The target is a DUF2007 domain-containing protein from Nitriliruptor sp.

Target sequence: MLEQPEREQQRVVVIASDQAQADLLVAALQASGIPAAATITTVRLGHEWVQGHAVSVTATDEGLALALLRDLGAPPPPSTDDDPTRR

Starting nanobody binder, numbered sequentially along the chain: QVQLVESGGGSVQAGGSLRLSCAASGNTFSIIIMGWFRQAPGKEREGVAALNVRGGGTYYADSVKGRFTVSLDNAKNTVYLQMNSLKPEDTALYYCAALSSRPDDGRGGRTLKNYWGQGTQVTVSA

The two are predicted to dock like this:
């Protein structure tokens, strides 16, 4: 399978507590016109690595998605602002 | 503290119509999204339609666009799914779901909770 380097980068905007919540958060973003997907990924929780239900959008939509999710009361994602390489 | 009760499922011939209802009770003022999901035997659950309660935005899966309509009656806290031009592939157990946002207890912030109904069967025969 060929890599497609022009694919828009995916950004995790929220980690859901389970698949059911992830599906609803995807629906919330989609109802607001923001394409979104949910995947199982490994995330850091304290000193452990655990599986979480990541909801992602394209990099282009990240700012809008985060603003919407913040207005809805979703917790911020655990990764991007804490990544020392991204500031 | 939200309860969802679906109704309106049943059997219908292809080309027919059904209207599903989902009545929400309890702490309904905290609901931000209501939607419909379905699961056919041997398939993964999929989103069918959703409605943003605050802004009125809607989403439909491609397979149902133009045939299904989601709507909300705020006075009754009830979301509807009007299903027209039904096809055998629409046969599934249909679930109502809601996402709520409530204040965290004593921590200042909000907590998301999801609620699901028990499902109502829709069967479409050829």
């Amino acid at each position: 399978m060929l890599e497609q380097p022009e694919r828009e980068q995916q950004r995790v905007v929220v980690i859901a507590s389970d698949q059911a919540q992830a599906d609803l958060l995807v629906a919330a973003l989609q109802a607001s016109g923001i394409p979104a997907a949910a995947t199982i990924t490994t995330v850091r929780l304290g000193h452990e690595w655990v599986q979480g239900h990541a909801v992602s959008v394209t990099a282009t939509d990240e700012g809008l998605a985060l603003a919407l999710l913040r207005d809805l009361g979703a917790p911020p994602p655990p990764s991007t602002d804490d990544d020392p390489t991204r500031r | 503290q939200v309860q969802l009760v679906e109704s309106g499922g049943g059997s219908v011939q292809a080309g027919g119509s059904l209207r599903l209802s989902c009545a929400a009770s309890g702490n309904t003022f905290s609901i931000i999204i209501m939607g419909w999901f379905r699961q056919a035997p041997g398939k993964e659950r999929e989103g069918v339609a959703a409605l943003n309660v605050r802004g009125g935005g809607t989403y439909y899966a491609d397979s149902v666009k133009g045939r299904f309509t989601v709507s909300l009656d705020n006075a009754k806290n009830t979301v509807y799914l009007q299903m027209n031009s039904l096809k055998p592939e629409d046969t599934a157990l249909y679930y109502c779901a809601a996402l709520s946002s409530r204040p965290d207890d004593g921590r200042g912030g909000r907590t998301l909770k999801n609620y699901w109904g028990q499902g109502t069967q829709v069967t479409v025969s050829a």

All structures and binding outcomes here are predictions drawn from modelled interfaces, not measurements.

The first trial combines R54H in the binder's CDR2 with L99Q in CDR3, and the prediction is a large loss for binding. Beforehand, R54 only grazes the target's D71 and L72, while L99 rests on the target's helical leucines L24 and L25. The mutant cannot be placed on the target with confidence, so its contacts are unknown. A polar amide facing two leucines is the likelier cause, although the mutations are not tested separately. Both are discarded.

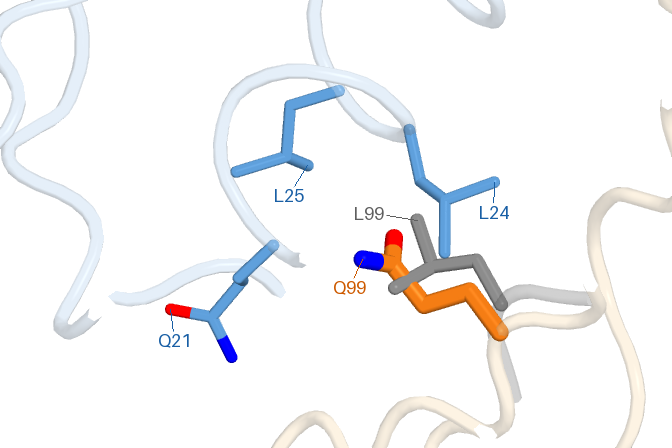
L99Q beside target residues Q21, L24 and L25, with the old side chain in gray, the new one in orange and the target's residues in blue. The close-ups each come from a single predicted structure, whose polar contacts are dashed; the text counts only contacts that most of the models share.

When I33T in CDR1 and T58I in CDR2 are introduced together, predicted binding improves. The smaller, more polar T33 lies against the target's A28, just as isoleucine does. Position 58 stays at the margin, where threonine brushes the target's Q30 and A31 and isoleucine brushes only A31. These contacts do not explain the gain or show which mutation supplies it. Both are carried forward.

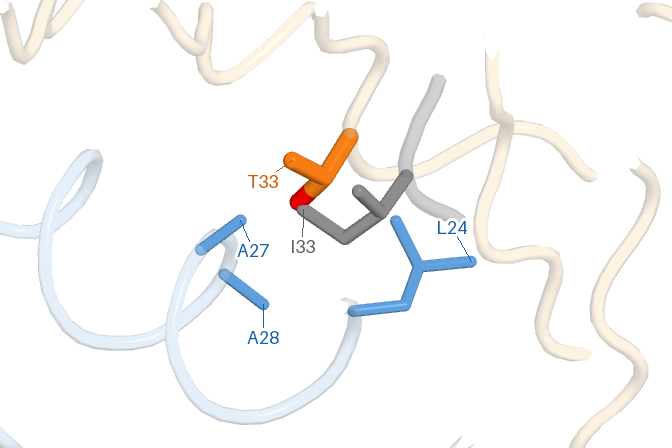
I33T with target residues L24, A27 and A28.

The next pair, I32V in CDR1 and L112I in CDR3, is predicted to favor binding. V32 keeps the contact with the target's L72 despite being one carbon smaller. In the best design so far, L112 lies against the target's L72, G73 and A74, and I112 holds all of these while also reaching L25. Branching closer to the backbone may fit this nonpolar patch between helix and loop more snugly, though V32 could share the credit. Both mutations are kept.

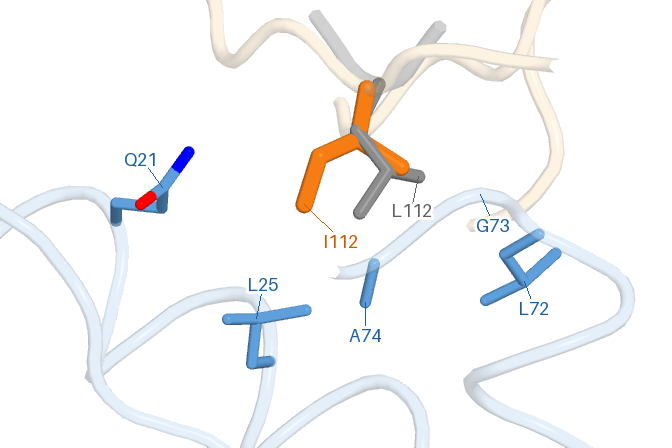
L112I with target residues Q21, L25, L72, G73 and A74.

Against the target, I112E makes for a much worse binder in the prediction. Isoleucine's packing on the target's L25, L72, G73 and A74 disappears, leaving position 112 with a backbone hydrogen bond to the target's Q21. The binder's S101 also loses its hydrogen bond to the backbone of target L72, and new CDR2 contacts with the target's A28 and A31 do not compensate. A carboxylate is costly to remove from water, and this patch probably offers it little in return. I112 stays.

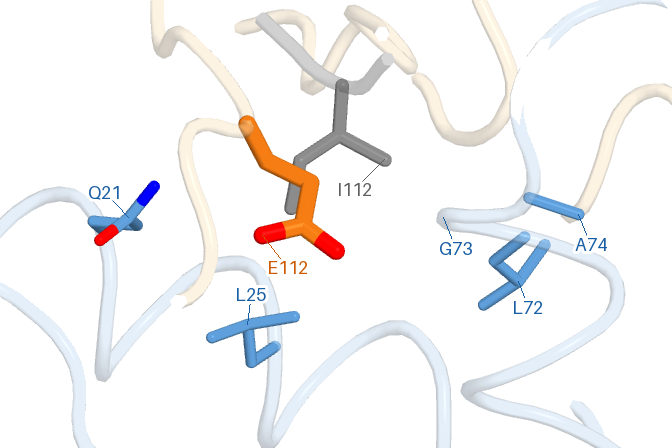
I112E with target residues Q21, L25, L72, G73 and A74.

The combination of I58F in CDR2 and S101T in CDR3 is a predicted loss for binding. F58 forms a backbone-to-backbone hydrogen bond with the target's A31, a bond that makes no use of its ring. T101 still touches the target's L72 but, despite having a hydroxyl, lacks serine's hydrogen bond to that residue's backbone. Its extra methyl may disturb the geometry. The binder's A50 and I112 also lose contact with the target's A27 and L25, respectively. Neither mutation is kept.

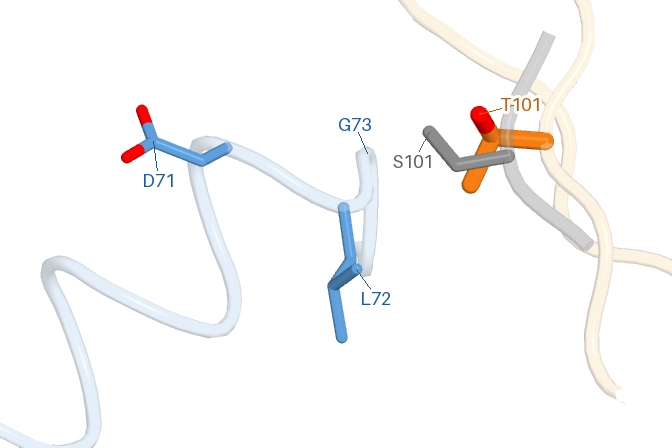
S101T with target residues D71, L72 and G73.

When Y59S in CDR2 and S101L enter the best design so far, modelled binding weakens. S59 touches the target's Q30 and A31, whereas tyrosine lies on Q30 with a much broader side chain. L101 packs against the target's L72 but has no hydroxyl to bond to its backbone. The binder shifts on the target, gaining some contacts while I112 comes away from the target's L25 and L72. Either mutation could cause this movement, and both are dropped.

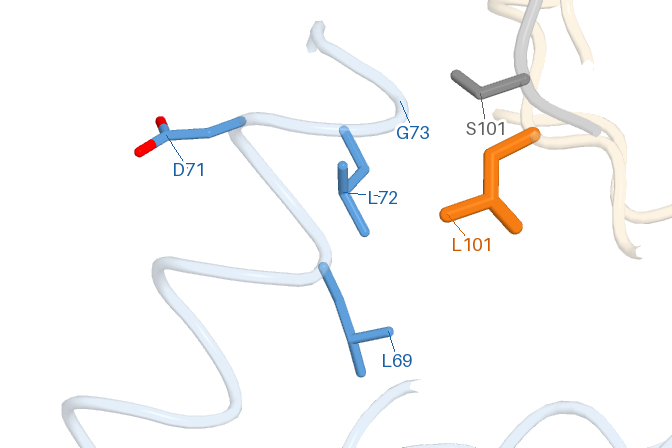
S101L with target residues L69, D71, L72 and G73.

On its own, Y59E is predicted to disfavor binding strongly. E59 retains the contact with the target's Q30 and adds A31, and the binder's N52 gains a hydrogen bond to the backbone of target A28. The contacts alone therefore do not account for the loss. One plausible reading is that a flat aromatic ring covers this uncharged stretch of helix well, while glutamate brings a charge with no partner. Y59 is retained.

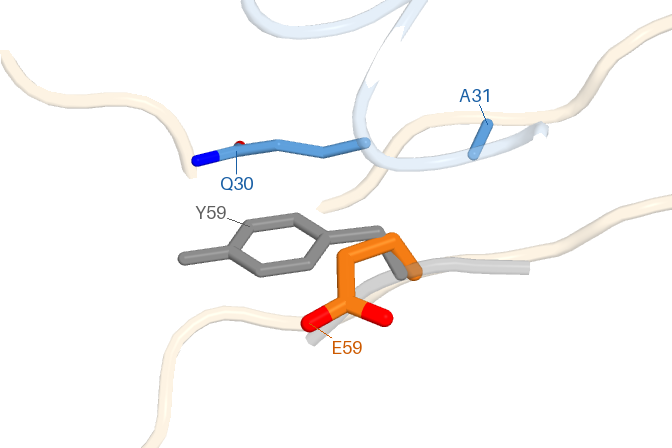
Y59E with target residues Q30 and A31.

Together, Y59W and the CDR3 mutation R110K make for an essentially unchanged binder by prediction. W59 rests on the target's Q30 as tyrosine does, consistent with a large ring suiting this position. R110 only skims the target's D71, L72 and G73, whereas K110 packs on L72 and forms both a salt bridge with D71 and a hydrogen bond to its backbone. Exposed salt bridges compete with water and often add little, though the two mutations might also offset each other. The best design so far stands.

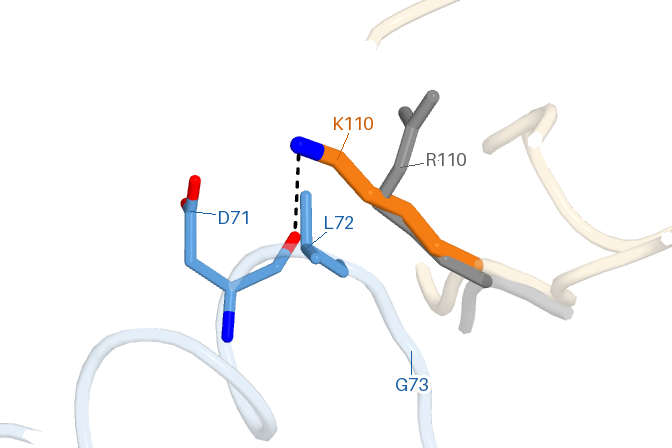
R110K with target residues D71, L72 and G73.

Pairing Y59V with I112Q amounts to a large loss in predicted binding. V59 touches the target's Q30 and A31 but gives up the aromatic ring. Q112 stays against the target's L72 and G73 and bonds backbone to backbone with L72, yet it no longer reaches L25 or A74. New hydrogen bonds from the binder's S101 and R110 to the backbone of target D71 do not rescue the design. The result fits a need for nonpolar packing at 112, although V59 may contribute too. Both are rejected.

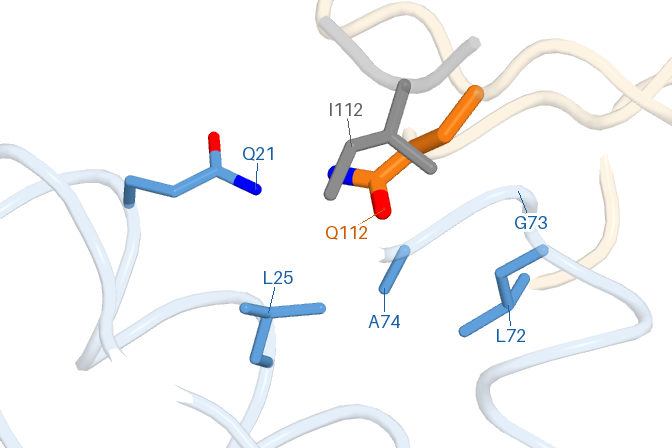
I112Q with target residues Q21, L25, L72, G73 and A74.

With I58R and S101A introduced, binding is expected to weaken. Like phenylalanine before it, R58 makes a backbone-to-backbone hydrogen bond with the target's A31. A101 still touches the target's L72 but cannot make serine's hydrogen bond, and the binder's I112 again slips off the target's L25. Threonine, leucine and alanine all forfeit that bond, which suggests that serine's small size and hydroxyl both matter, although each is tested alongside another mutation. I58 and S101 remain.

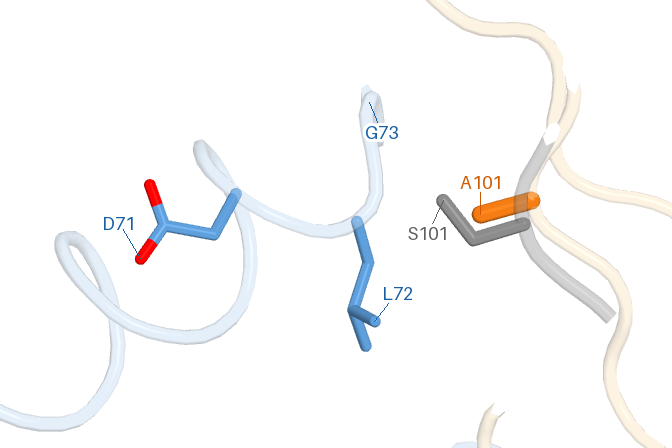
S101A with target residues D71, L72 and G73.

V32Y, in the binder's CDR1, has a neutral influence on predicted binding. Valine touches only the target's L72, while the larger tyrosine spans L72 and A28. The binder's N52 and Y59 also pick up contacts with the target's A28 and A31, respectively. The site evidently has room for a ring, but the added contact brings no clear benefit, so V32 stays.

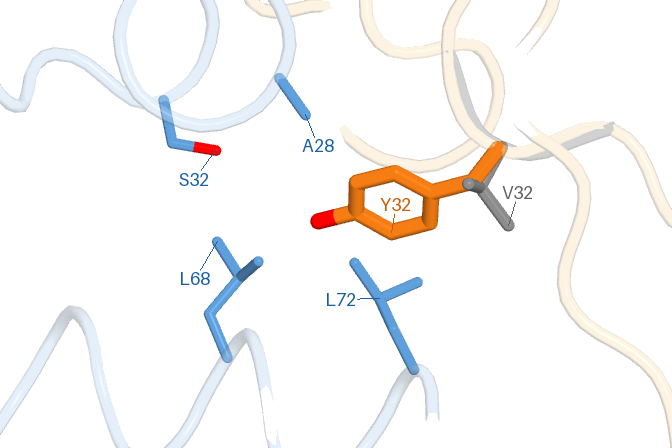
V32Y with target residues A28, S32, L68 and L72.

Against the target, G57S in CDR2 makes for much the same binder in the model. Glycine is only just in contact with the target's A31, and serine forms a hydrogen bond to that residue's backbone. At the rim of an interface, such a bond may simply replace one to water. The mutation is not carried forward.

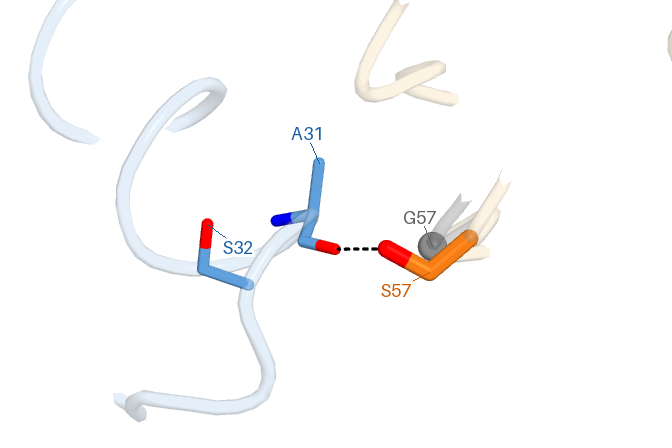
G57S with target residues A31 and S32.

N114D, in CDR3, is a predicted gain for binding. In the best design so far, N114 lies against the target's Q21, and D114 keeps that contact while adding a hydrogen bond to it. A carboxylate is a strong acceptor for a glutamine amide, which may outweigh the like charge of the target's nearby D18. Elsewhere, the binder's framework residue R45 gains contact with the target's A20, and I112 loses contact with the target's G73. The mutation is adopted.

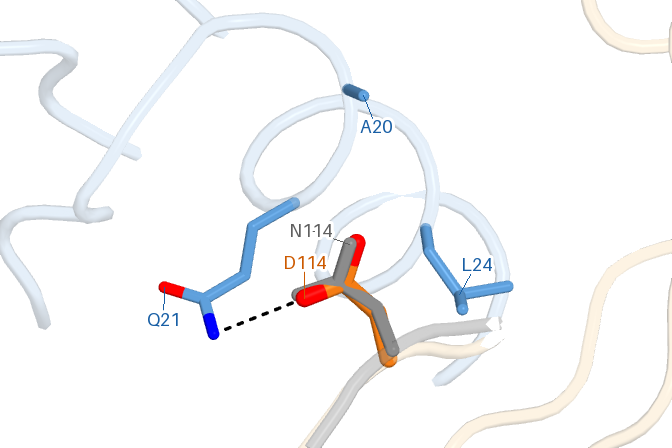
N114D with target residues A20, Q21 and L24.

When Y59D and the CDR3 mutation T111P are added to this design, predicted binding is weakened. Tyrosine here covers the target's Q30 and A31, whereas D59 contacts and hydrogen-bonds to Q30 but leaves A31. T111 is at the fringe of the target's L72 and G73, and P111 makes no lasting contact. The binder's S101 also loses its bond to the backbone of target L72. Removing the ring, stiffening CDR3 with proline, or both could be responsible. Neither mutation is retained.

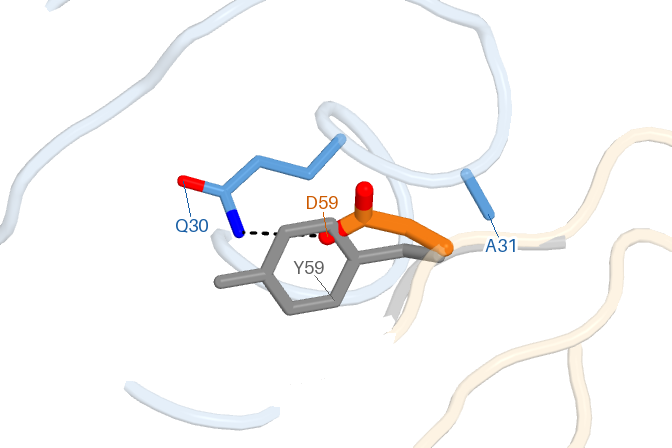
Y59D with target residues Q30 and A31.

L51H in CDR2, together with R110T, strongly disfavors binding in the prediction. L51 has only a glancing contact with the target's A31, and H51 has no consistent one. T110 replaces arginine's light touch on the target's D71, L72 and G73 with packing on G73 and A74 and a hydrogen bond to the G73 backbone. Further hydrogen bonds appear, but the binder's I112 loses the target's L72. The contacts do not readily explain so large a drop, and histidine may instead disturb the binder's own packing beneath CDR2. Both are discarded.

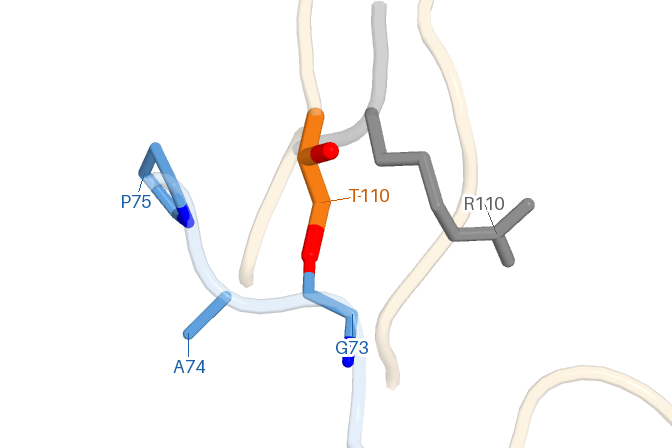
R110T with target residues G73, A74 and P75, the old binder being laid onto the new pose.

Against the target, V32Y combined with the reversion T33I makes for a worse binder by prediction. Y32 again spans the target's A28 and L72, and I33 touches A28 as threonine does. However, the binder's A50 and L99 lose their packing on the target's A27 and L25, respectively, and N52 loses its hydrogen bond to the target's S32. Since V32Y alone is neutral in the design preceding N114D, the bulkier I33 is the likelier cause, perhaps by crowding the helix in concert with tyrosine. V32 and T33 stay.

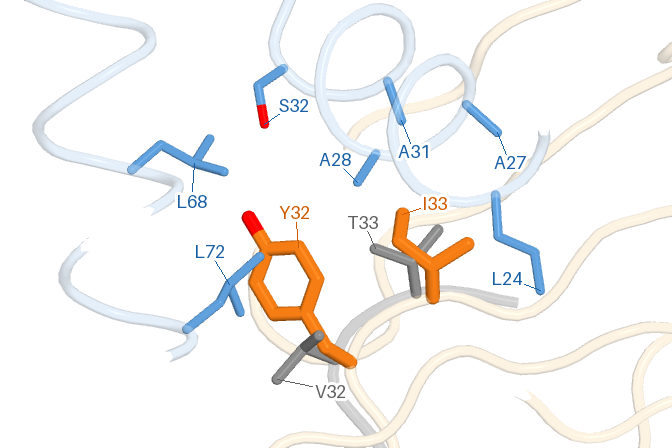
V32Y and T33I with target residues L24, A27, A28, A31, S32, L68 and L72.

The best design overall carries I32V, I33T, T58I, L112I and N114D. It has a confidently modelled interface and is predicted to bind far better than the starting nanobody.

Final sequence: QVQLVESGGGSVQAGGSLRLSCAASGNTFSIVTMGWFRQAPGKEREGVAALNVRGGGIYYADSVKGRFTVSLDNAKNTVYLQMNSLKPEDTALYYCAALSSRPDDGRGGRTIKDYWGQGTQVTVSA

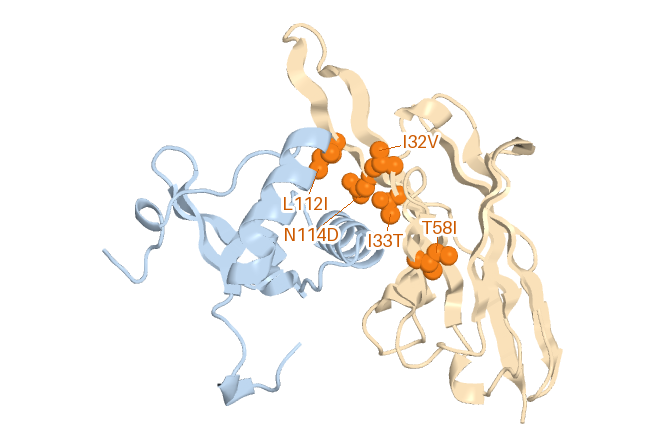
The whole final complex, with the target in pale blue, the binder in pale orange and the side chains that differ from the start as orange spheres.

For this target, the predictions favor nonpolar cover of the helix around L24 and L25 and of the patch formed by L72 and A74. The binder's F37, A97 and L99 meet the helical leucines, while I112 links the target's L25 to L72 and A74. The other preferences, inferred partly from paired mutations, are a compact threonine at binder position 33 against the target's A28, an aromatic ring at 59 over the target's Q30, and serine at 101 bonded to the backbone of target L72. Binder position 32 accepts valine or, beside T33, tyosine's larger ring.

Around this core, the predictions favor aspartate at binder position 114, facing the target's Q21. The final model also pairs the binder's R45 with the target's D23 and the binder's N52 with the target's S32, though neither position is varied. The changes to avoid are polar or charged side chains at binder positions 112 and probably 99, small or acidic ones at 59, and replacements of S101. Extra hydrogen bonds at the rim are not predicted to make up for lost packing in the core.